Side-chain substitutions in an antibody against DNA polymerase subunit beta

The starting design was an antibody Fv modelled against DNA polymerase subunit beta from Alphaproteobacteria, with its loops lying across a helix and a neighbouring strand. The target sequence may represent a single domain.

Target: MALRDDLHSRREQLIAIAARHGATNLRLFGSVLRHEERPDSDVDLLIDMAEDRGFGDYLALVEELEDALSRRVDVVIERSLSPHFRPYIEAEAQPL

Starting design: VH: QVQLVQSGAEVKKPGASVKVSCKASGYIFDYDFIHWVRQAPGQGLEWMGRIKLGDDYIKYAPRLQDRVTMTRDTSTSTVYMELSSLRSEDTAVYYCARDDGDLASGLAYWGQGTTVTVSS VL: DVVMTQSPLSLPVTLGQPASISCKSSQSLQRKYVPTFLNWFQQRPGQSPRRLIYEASKRASGVPDRFSGSGSGTDFTLKISRVEAEDVGVYYCMQILQTPWTFGQGTRLEIK

Computed backbone of the complex, before any changes:
């Protein structure tokens, strides 16, 4: 199963969803990026979020992404990453 | 001053519709959400849905989605909630509420409430 | 839907004594990398609800420091360190993990 390829084929849809909520620069990381996913694996996305958007938009973004992908999506806002995890996630993450 | 001012009490018959307004005063950002929450007499709180002021995002509670419509008029900073096919169990106080923007969503500011009574 | 269960539903308290209200969710309110999706509200008699706590433990603006929230996952607590007469009312927890947003049943705080 090439979930990564499926995500790429949908990238325009996912970008449109993100833009509605002030999110840009969608990047994949985690097990799906590394081809280690199971059929029920989460999709991990790293994004930039406009600074004038609140958690209402974040929650709506997660909801719409999960609806579109029919699976759990963990959305990470890059500026909110702890300094401990930031180098590892940023070094791995790749554009959709 | 009250930040959210709602329209006055309504008395309706079963099968009718009611439209409640919520006018925001002060600063409202385009990406703020206005929520509707109702409270039946002697009961707890029920979230009905939310509408974003700056675009066409609307989310309704599934239990009500066939009967509720939320609209906005950005020129007057007013949000409307319309509930159709009213039943006696729709008797409640209807509140509008707003998030405070740059914090976690959570109904930071509340209107004074609008009593809707549905009786035959 | 996420079910929110409060206890106790009725809480008589002596003035000046502490009060504690429990809220449990049917599923974890924590997602990776984000704050906890749990708010607390106070509704005084005849008034609209007022937000007390957001993100499980942060006090909203203008809320006295005798109010505090704690907890994680599925178990949350609102505490009042010293109950005052103005604290009479009904207290609700609310989750914002997913729509529909849901409230606990409410806890009625009374002075005995």
């Amino acid at each position: 199963m090439a979930l990564r390829d499926d995500l790429h084929s949908r990238r325009e849809q996912l970008i449109a969803i993100a833009a509605r909520h002030g999110a840009t620069n969608l990047r994949l990381f985690g097990s799906v990026l590394r081809h280690e996913e199971r059929p029920d694996s989460d999709v991990d996305l790293l994004i930039d979020m406009a600074e004038d958007r609140g958690f209402g938009d974040y929650l709506a973004l997660v909801e719409e992404l999960e609806d579109a992908l029919s699976r759990r999506v963990d959305v990470v806002i890059e500026r909110s990453l702890s300094p401990h995890f930031r180098p590892y996630i940023e070094a791995e993450a790749q554009p959709l | 001053q009250v930040q959210l001012v709602q329209s006055g009490a309504e008395v309706k018959k079963p099968g009718a519709s009611v439209k409640v307004s919520c006018k925001a005063s002060g600063y409202i950002f385009d990406y703020d959400f206005i929520h509707w929450v109702r409270q039946a007499p002697g009961q707890g709180l029920e979230w009905m849905g939310r509408i974003k002021l700056g675009d066409d995002y609307i989310k309704y509670a599934p239990r009500l989605q066939d009967r509720v419509t939320m609209t906005r008029d950005t020129s007057t900073s007013t949000v409307y909630m319309e509930l159709s096919s009213l039943r006696s169990e729709d008797t409640a106080v209807y509140y509008c509420a707003r998030d405070d923007g740059d914090l976690a969503s959570g109904l930071a500011y509340w209107g004074q409430g609008t009593t809707v009574t549905v009786s035959s | 839907d996420v079910v929110m269960t409060q206890s106790p539903l009725s809480l008589p308290v002596t003035l000046g004594q502490p009060a504690s209200i429990s809220c449990k969710s049917s599923q974890s309110l924590q997602r990776k990398y984000v704050p906890t999706f749990l708010n607390w509200f106070q509704q005084r008699p005849g008034q609209s609800p007022r937000r007390l706590i957001y993100e499980a433990s942060k006090r909203a603006s203008g809320v006295p420091d005798r109010f505090s929230g704690s907890g994680s996952g599925t178990d949350f607590t609102l505490k009042i360190s010293r109950v005052e007469a103005e604290d009479v009312g009904v207290y609700y927890c609310m989750q914002i993990l997913q729509t529909p947003w849901t409230f606990g049943q409410g806890t009625r705080l009374e002075i005995k």

Nothing was measured in a lab: the structures were computed, and each effect was judged by how a prediction model rated the interface. Numbering is sequential along each chain. Binder residues carry a VH or VL label, and unlabelled residues belong to the target.

The target helix began with F55 and G56. VH F33 lay against G56 and D57, VH K52 formed a salt bridge with D57, and VH Y31 rested on the preceding loop. VH A104 and several VL side chains covered the hydrophobic F55, Y58 and L59, while VH Y57, VH K59 and VL T99 made polar contacts with E63. In CDR-L1, VL R31 paired with E66 and VL K32 with D44 and D74. This design served as the current lead, to be replaced only by a candidate that ranked higher.

The first candidate combined VH K52F/Y57D with VL T99Y, and its predicted binding was far weaker. The original side chains had supplied the salt bridge to D57 and hydrogen bonds to E63 and the R20 backbone. The new complex could not be placed reliably, but removing a positive charge and adding a negative one plausibly suited this acidic helix poorly.

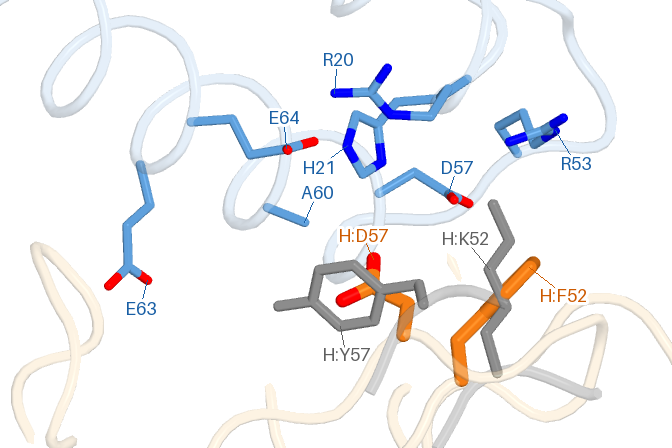
VH Y57D and VH K52F near R20, D57 and E63, with old side chains gray, new ones orange and target residues blue. In every panel, a dashed line is a polar contact in that particular model; a bond that most other predictions lack is treated as absent in the text.

VH D55E/K59Y/L103Y left predicted affinity about unchanged. The longer VH E55 reached R53 to form a salt bridge, and VH Y103 settled against Y58, I77 and S80. However, VH Y59 gave up the lysine's salt bridge with E63, and VL K32 no longer packed against D74. Gains and losses may have cancelled, and the current lead stayed.

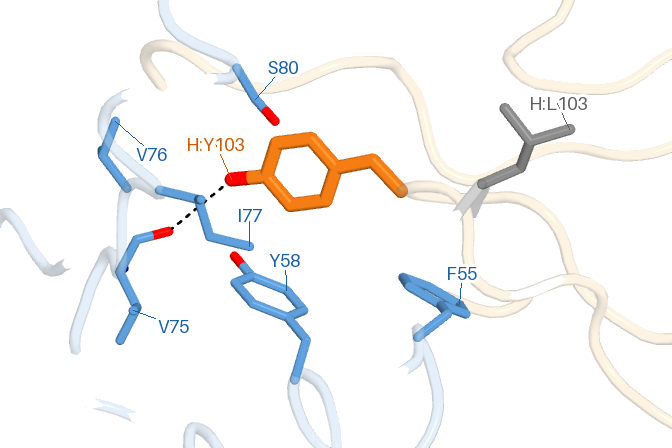
VH L103Y near Y58, I77 and S80, with the old binder overlaid on the new pose.

With VH Y31H/K52E/I58T, the modelled interface deteriorated. VH Y31 had rested on D52 and R53, whereas VH I58 had no consistent contact. No dependable arrangement emerged for the candidate. The charge reversal at VH 52 was a likely contributor, since it put an acid where a lysine had paired with D57, though it was not tested alone.

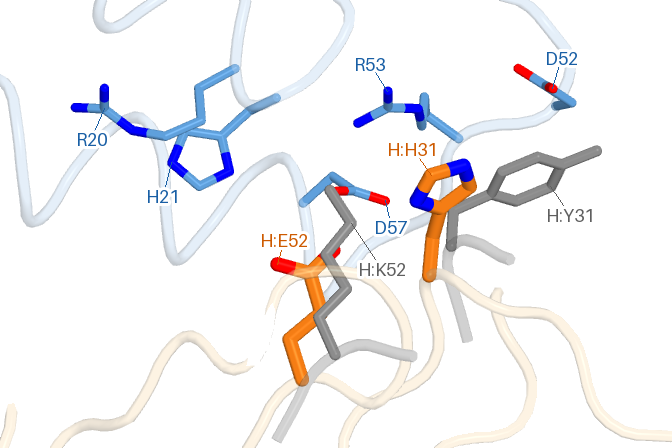
VH Y31H and VH K52E beside the target's D52, R53 and D57.

VH Y31W/I58V with VL T99S came out roughly level in the prediction. The tryptophan stayed on D52 and hydrogen-bonded to its backbone, but lost the packing on R53. The serine only grazed E63, where threonine had made a hydrogen bond, and VH 58 still lacked a stable contact. A larger aromatic ring seemed tolerable at VH 31, but none of these substitutions was kept.

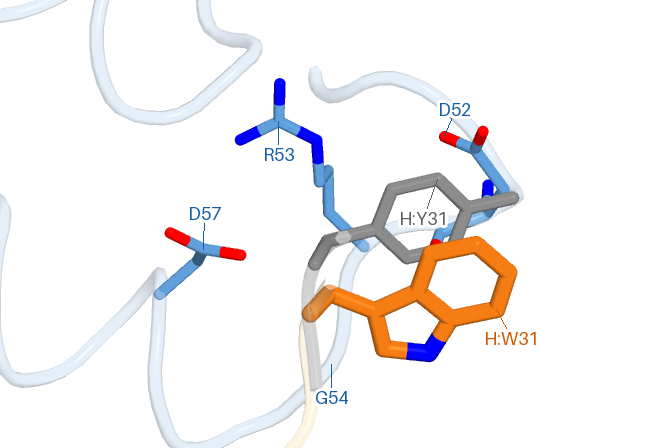
VH Y31W with the target's D52, R53, G54 and D57.

The single substitution VL E55D made no appreciable difference to predicted binding. This CDR-L2 glutamate had only brushed the target's F55, and the shorter aspartate had no lasting contact. VL K32 also lost its packing on D74, apparently at little cost.

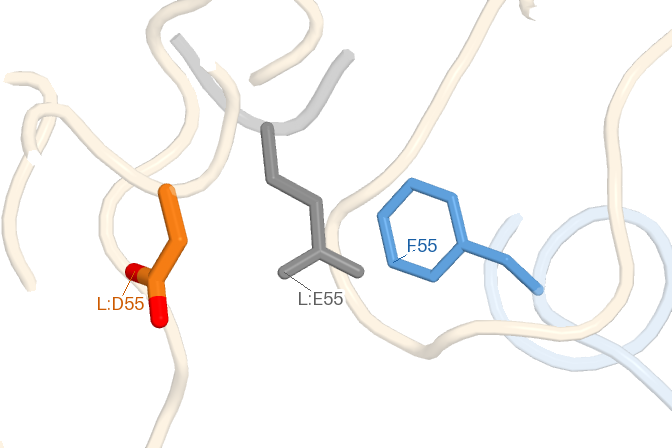
VL E55D beside the target's F55.

Combining VH F33L/R50P with VL E55D lowered predicted affinity. VH F33 had covered G56 and D57, and VH R50 had lightly touched the helix from G56 to E63. The candidate's placement was uncertain. Since VL E55D alone had been neutral, the VH pair was the likelier cause: leucine removes a flat ring, and proline can distort the backbone.

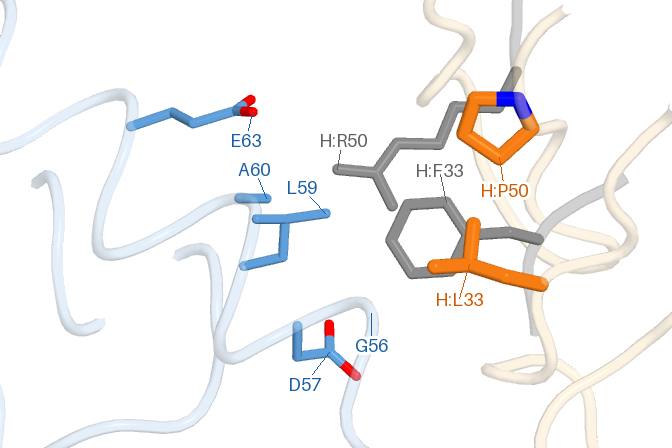
VH F33L and VH R50P facing G56, D57, L59, A60 and E63.

VH K59F with VL R31F/P35S was predicted to destabilize the complex severely. The substitutions removed the positive partners of E63 and E66 at those positions, along with a proline that had lain on F55. The model found no convincing fit, so the loss could not be divided among missing charges, missing packing and a possible change in CDR-L1 shape.

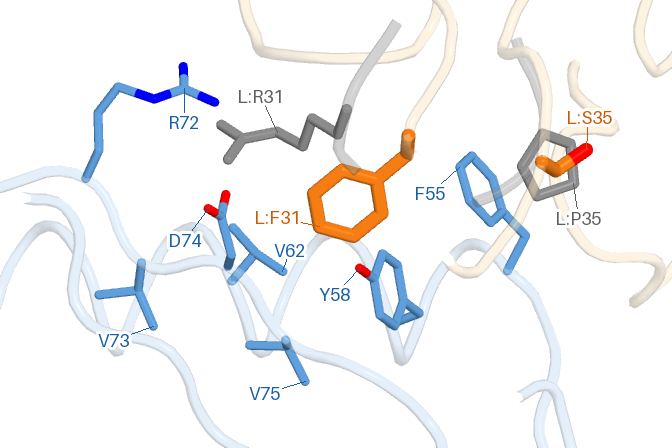
VL R31F and VL P35S near F55, Y58, V62 and R72 to V75.

The next candidate, VH F33I with VL Y33T/W101Y, came out far behind in the prediction. Each substitution shrank an aromatic side chain: VH F33 on G56 and D57, VL Y33 on V76, and VL W101 on L59. The new contacts could not be trusted, but thinning the packing in several places at once probably left the surfaces poorly matched.

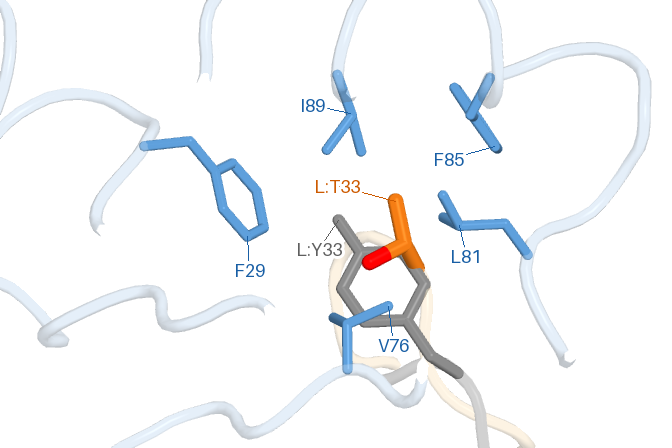
VL Y33T among F29, V76, L81, F85 and I89.

Predicted binding was also far weaker after VL R31H/K32H/Y33R. Histidine is mostly uncharged at neutral pH, so it would be a poor replacement in the salt bridges to E66, D44 and D74. Arginine, meanwhile, brought a charge to a position that had faced the hydrophobic V76. With no reliable structure for this candidate, both explanations remained inferences.

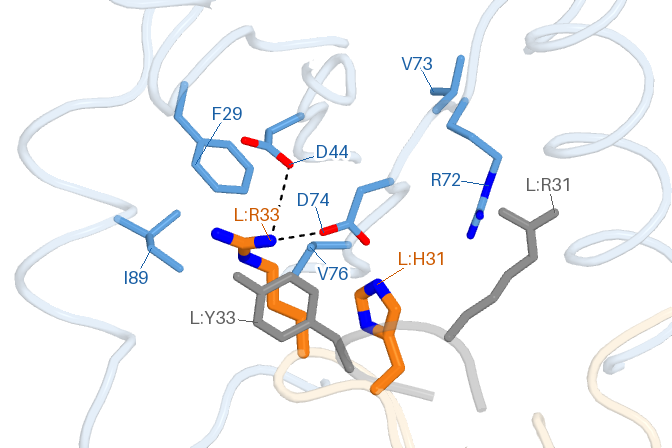
VL Y33R and VL R31H near F29, D44, R72, D74 and V76.

VH F33L on its own came out behind in the prediction. Leucine kept the contact with G56 but lost that with D57. Elsewhere, VH Y31 gained a hydrogen bond to the D52 backbone and VL R31 leaned on R72, while VL K32 lost its packing on D74. Glycine leaves the helix backbone exposed, and a flat ring probably covers such a surface better than a branched chain.

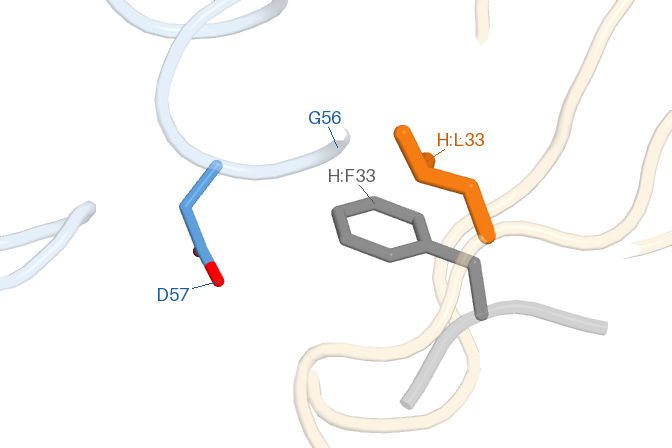
VH F33L against G56 and D57.

With VH L103S, the modelled interface improved, and this candidate became the current lead. Leucine and serine both made only glancing contact with F55, so the contacts did not explain the gain. A small polar residue may simply suit a CDR-H3 position where leucine found little to pack against.

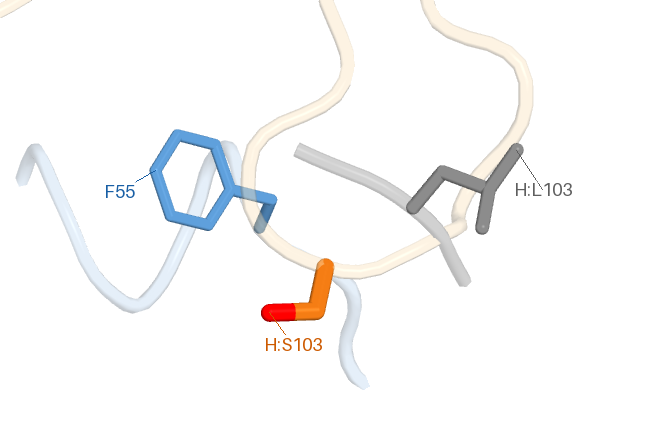
VH L103S beside F55, with the old binder overlaid on the new pose.

On that background, VH S105Y with VL R31M/I96F gave lower predicted affinity. In the current lead, VL R31 formed salt bridges with E66 and D74 and a hydrogen bond to the V73 backbone, whereas methionine merely rested on D74. VL F96 added L59 to the existing contact with F55, and VH Y105 touched F55 as lightly as serine had. Either the lost polar contacts or the added bulk could have been responsible.

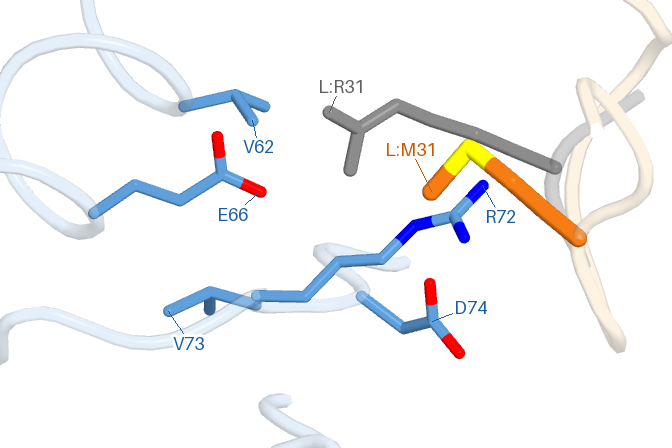
VL R31M near V62, E66, R72, V73 and D74.

VH F33P caused the modelled interface to deteriorate sharply, leaving no well-defined binding arrangement. Proline has no aromatic face to lay over G56 and D57, and it also restricts the backbone of CDR-H1. That restriction may be why the cost was greater than with leucine.

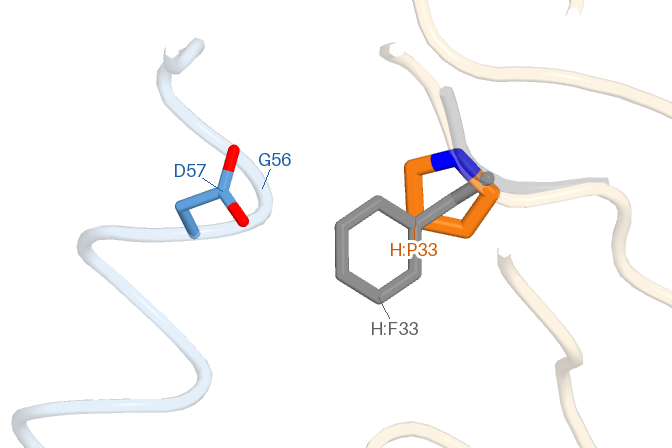
VH F33P with G56 and D57.

VH F33L was then tried in the presence of VH S103, and predicted binding was again weaker. As before, leucine reached G56 but not D57. VH K52 gained a hydrogen bond to H21, while VL V34 came off Y58 and VL F37 off L59. The same result on two backgrounds supported a preference for phenylalanine.

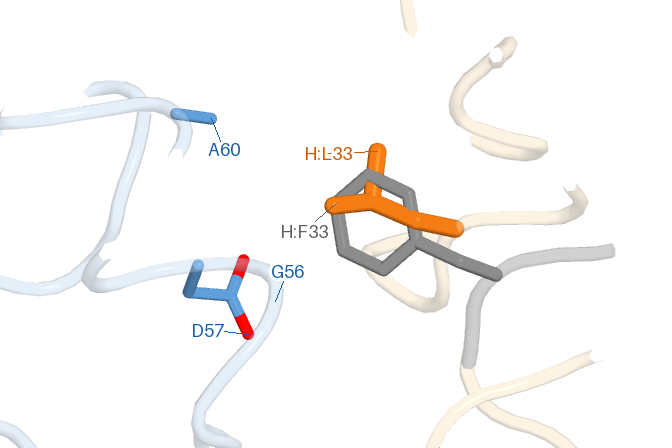
VH F33L near G56, D57 and A60.

VH D30A/S105G with VL R31K came out ahead in the prediction and was carried forward as the current lead. VH 30 still had no regular contact, and VH 105 still only skimmed F55. VL K31 lay against D74 without the arginine's polar contacts, VL K32 lost its salt bridge to D44, and VL F37 shifted from L59 to Y58, which VL V34 had left. VH R50 gained a hydrogen bond to the G56 backbone. These mixed changes did not clearly explain the gain. Removing an acid opposite an acidic target, or freeing CDR-H3 with glycine, might have helped, but no substitution was isolated.

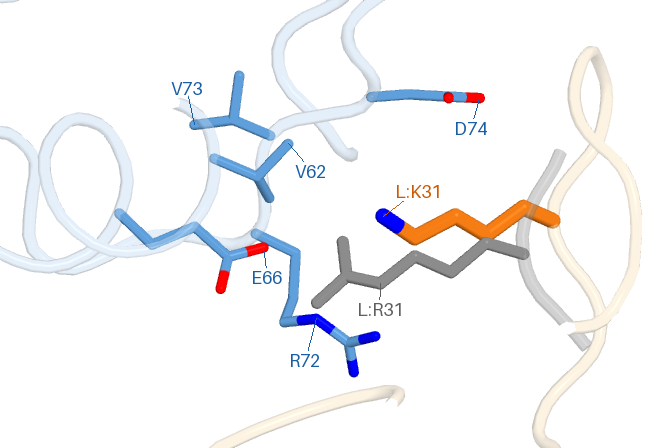
VL R31K beside V62, E66, R72, V73 and D74.

Predicted affinity was far lower with VH K52L alone. The lysine had paired with D57 despite the nearby positive R53, whereas leucine made only faint contact with H21. The neighbours loosened too: VH Y31 left D52, VH F33 left D57, and VH R50 lost its bond to G56. New contacts from VH Y57 to E64 and VL K31 to D74 did not compensate. The lysine's salt bridge thus appeared to anchor this region, consistent with the earlier candidates carrying phenylalanine or glutamate there.

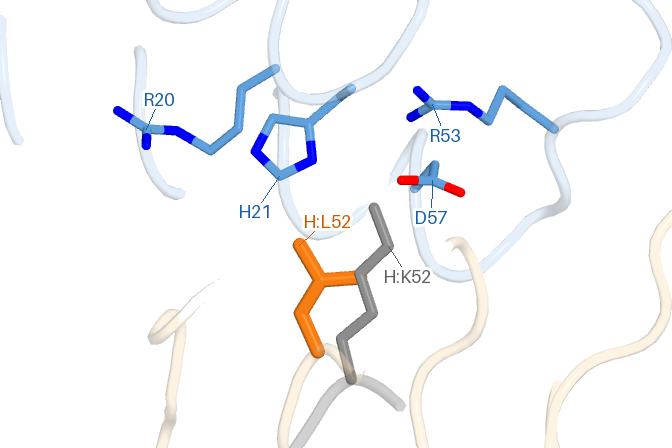
VH K52L among R20, H21, R53 and D57.

VH R50T with VL Y33W/I96Y was predicted to destabilize the complex greatly. In the current lead, VH R50 bonded to the G56 backbone, lay on A60 and formed a salt bridge with E63, and threonine did none of this. VL W33 kept the contacts with F29, V76, F85 and I89 and added D74, while VL Y96 added L59. Losing the arginine was the most visible explanation, although crowding by the larger rings could not be excluded.

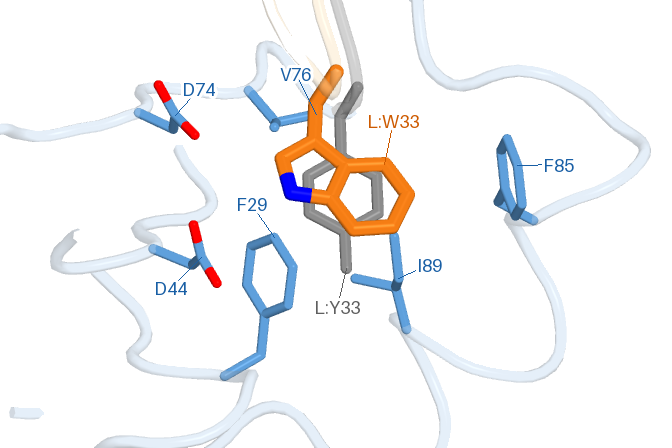
VL Y33W with F29, D44, D74, V76, F85 and I89.

VL Q30E/K31R/F37L gave stronger predicted binding and became the current lead. VL E30 hydrogen-bonded to R72 through its backbone, where glutamine had made no stable contact. The restored VL R31 lay on V62, paired with E66 and bonded to the V73 backbone, and VL L37 covered F55 and L59 instead of F55 and Y58. VL K32 engaged D74, and VH G101 gained a backbone-to-backbone hydrogen bond with F55. In exchange, VH R50 lost its bond to G56, VH Y57 its bond to E63, and VH K59 its packing on E63. CDR-L1 may have seated better as a whole, but the credit belonged to the set.

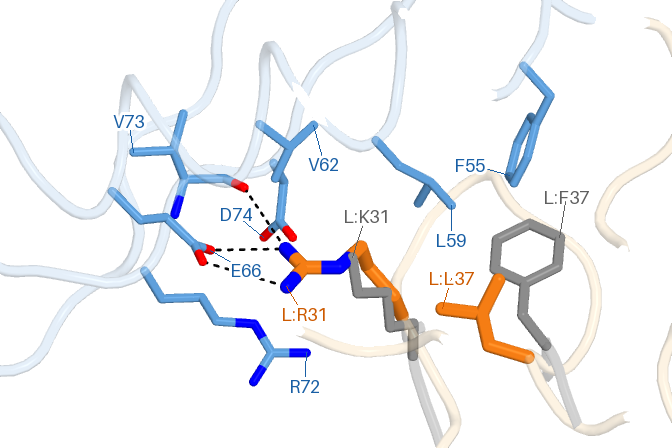
VL K31R and VL F37L near F55, L59, V62, E66 and V73, with the old binder overlaid on the new pose.

This last candidate was the best overall, far ahead of the starting design in the prediction. It carried VH D30A/L103S/S105G and VL Q30E/F37L, with VL 31 back at arginine, and its interface was modelled with confidence.

Final design: VH: QVQLVQSGAEVKKPGASVKVSCKASGYIFAYDFIHWVRQAPGQGLEWMGRIKLGDDYIKYAPRLQDRVTMTRDTSTSTVYMELSSLRSEDTAVYYCARDDGDSAGGLAYWGQGTTVTVSS VL: DVVMTQSPLSLPVTLGQPASISCKSSQSLERKYVPTLLNWFQQRPGQSPRRLIYEASKRASGVPDRFSGSGSGTDFTLKISRVEAEDVGVYYCMQILQTPWTFGQGTRLEIK

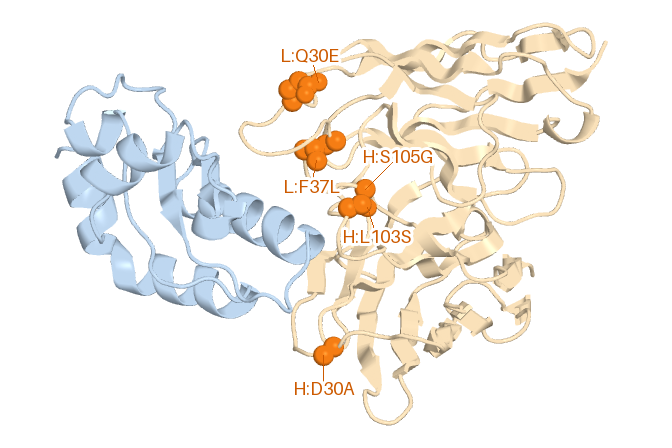
The whole final complex, with the target pale blue, the binder pale orange and side chains that differ from the start as orange spheres.

Against this target, the predictions favored positive side chains facing the acidic residues and hydrophobic ones covering the patch between them. The clearest preferences, supported by single substitutions, were lysine at VH 52 for D57 and phenylalanine at VH 33 over G56 and D57. Combined substitutions and contacts pointed less firmly to arginine at VH 50 for E63, arginine or lysine at VL 31 near E66 and D74, lysine at VL 32 for D44 and D74, and aromatic rings at VH 31 and VL 33. Modest hydrophobic side chains at VH 104, VL 34, VL 37 and VL 96 sufficed to cover F55, Y58 and L59, with small residues nearby at VH 103 and VH 105.

The predictions disfavored neutral or acidic replacements at VH 52, aliphatic residues or proline at VH 33, and sets of substitutions that stripped the positive charge from VL 31 or VL 32. Extra aromatic bulk often added contacts, but no candidate carrying it came out ahead.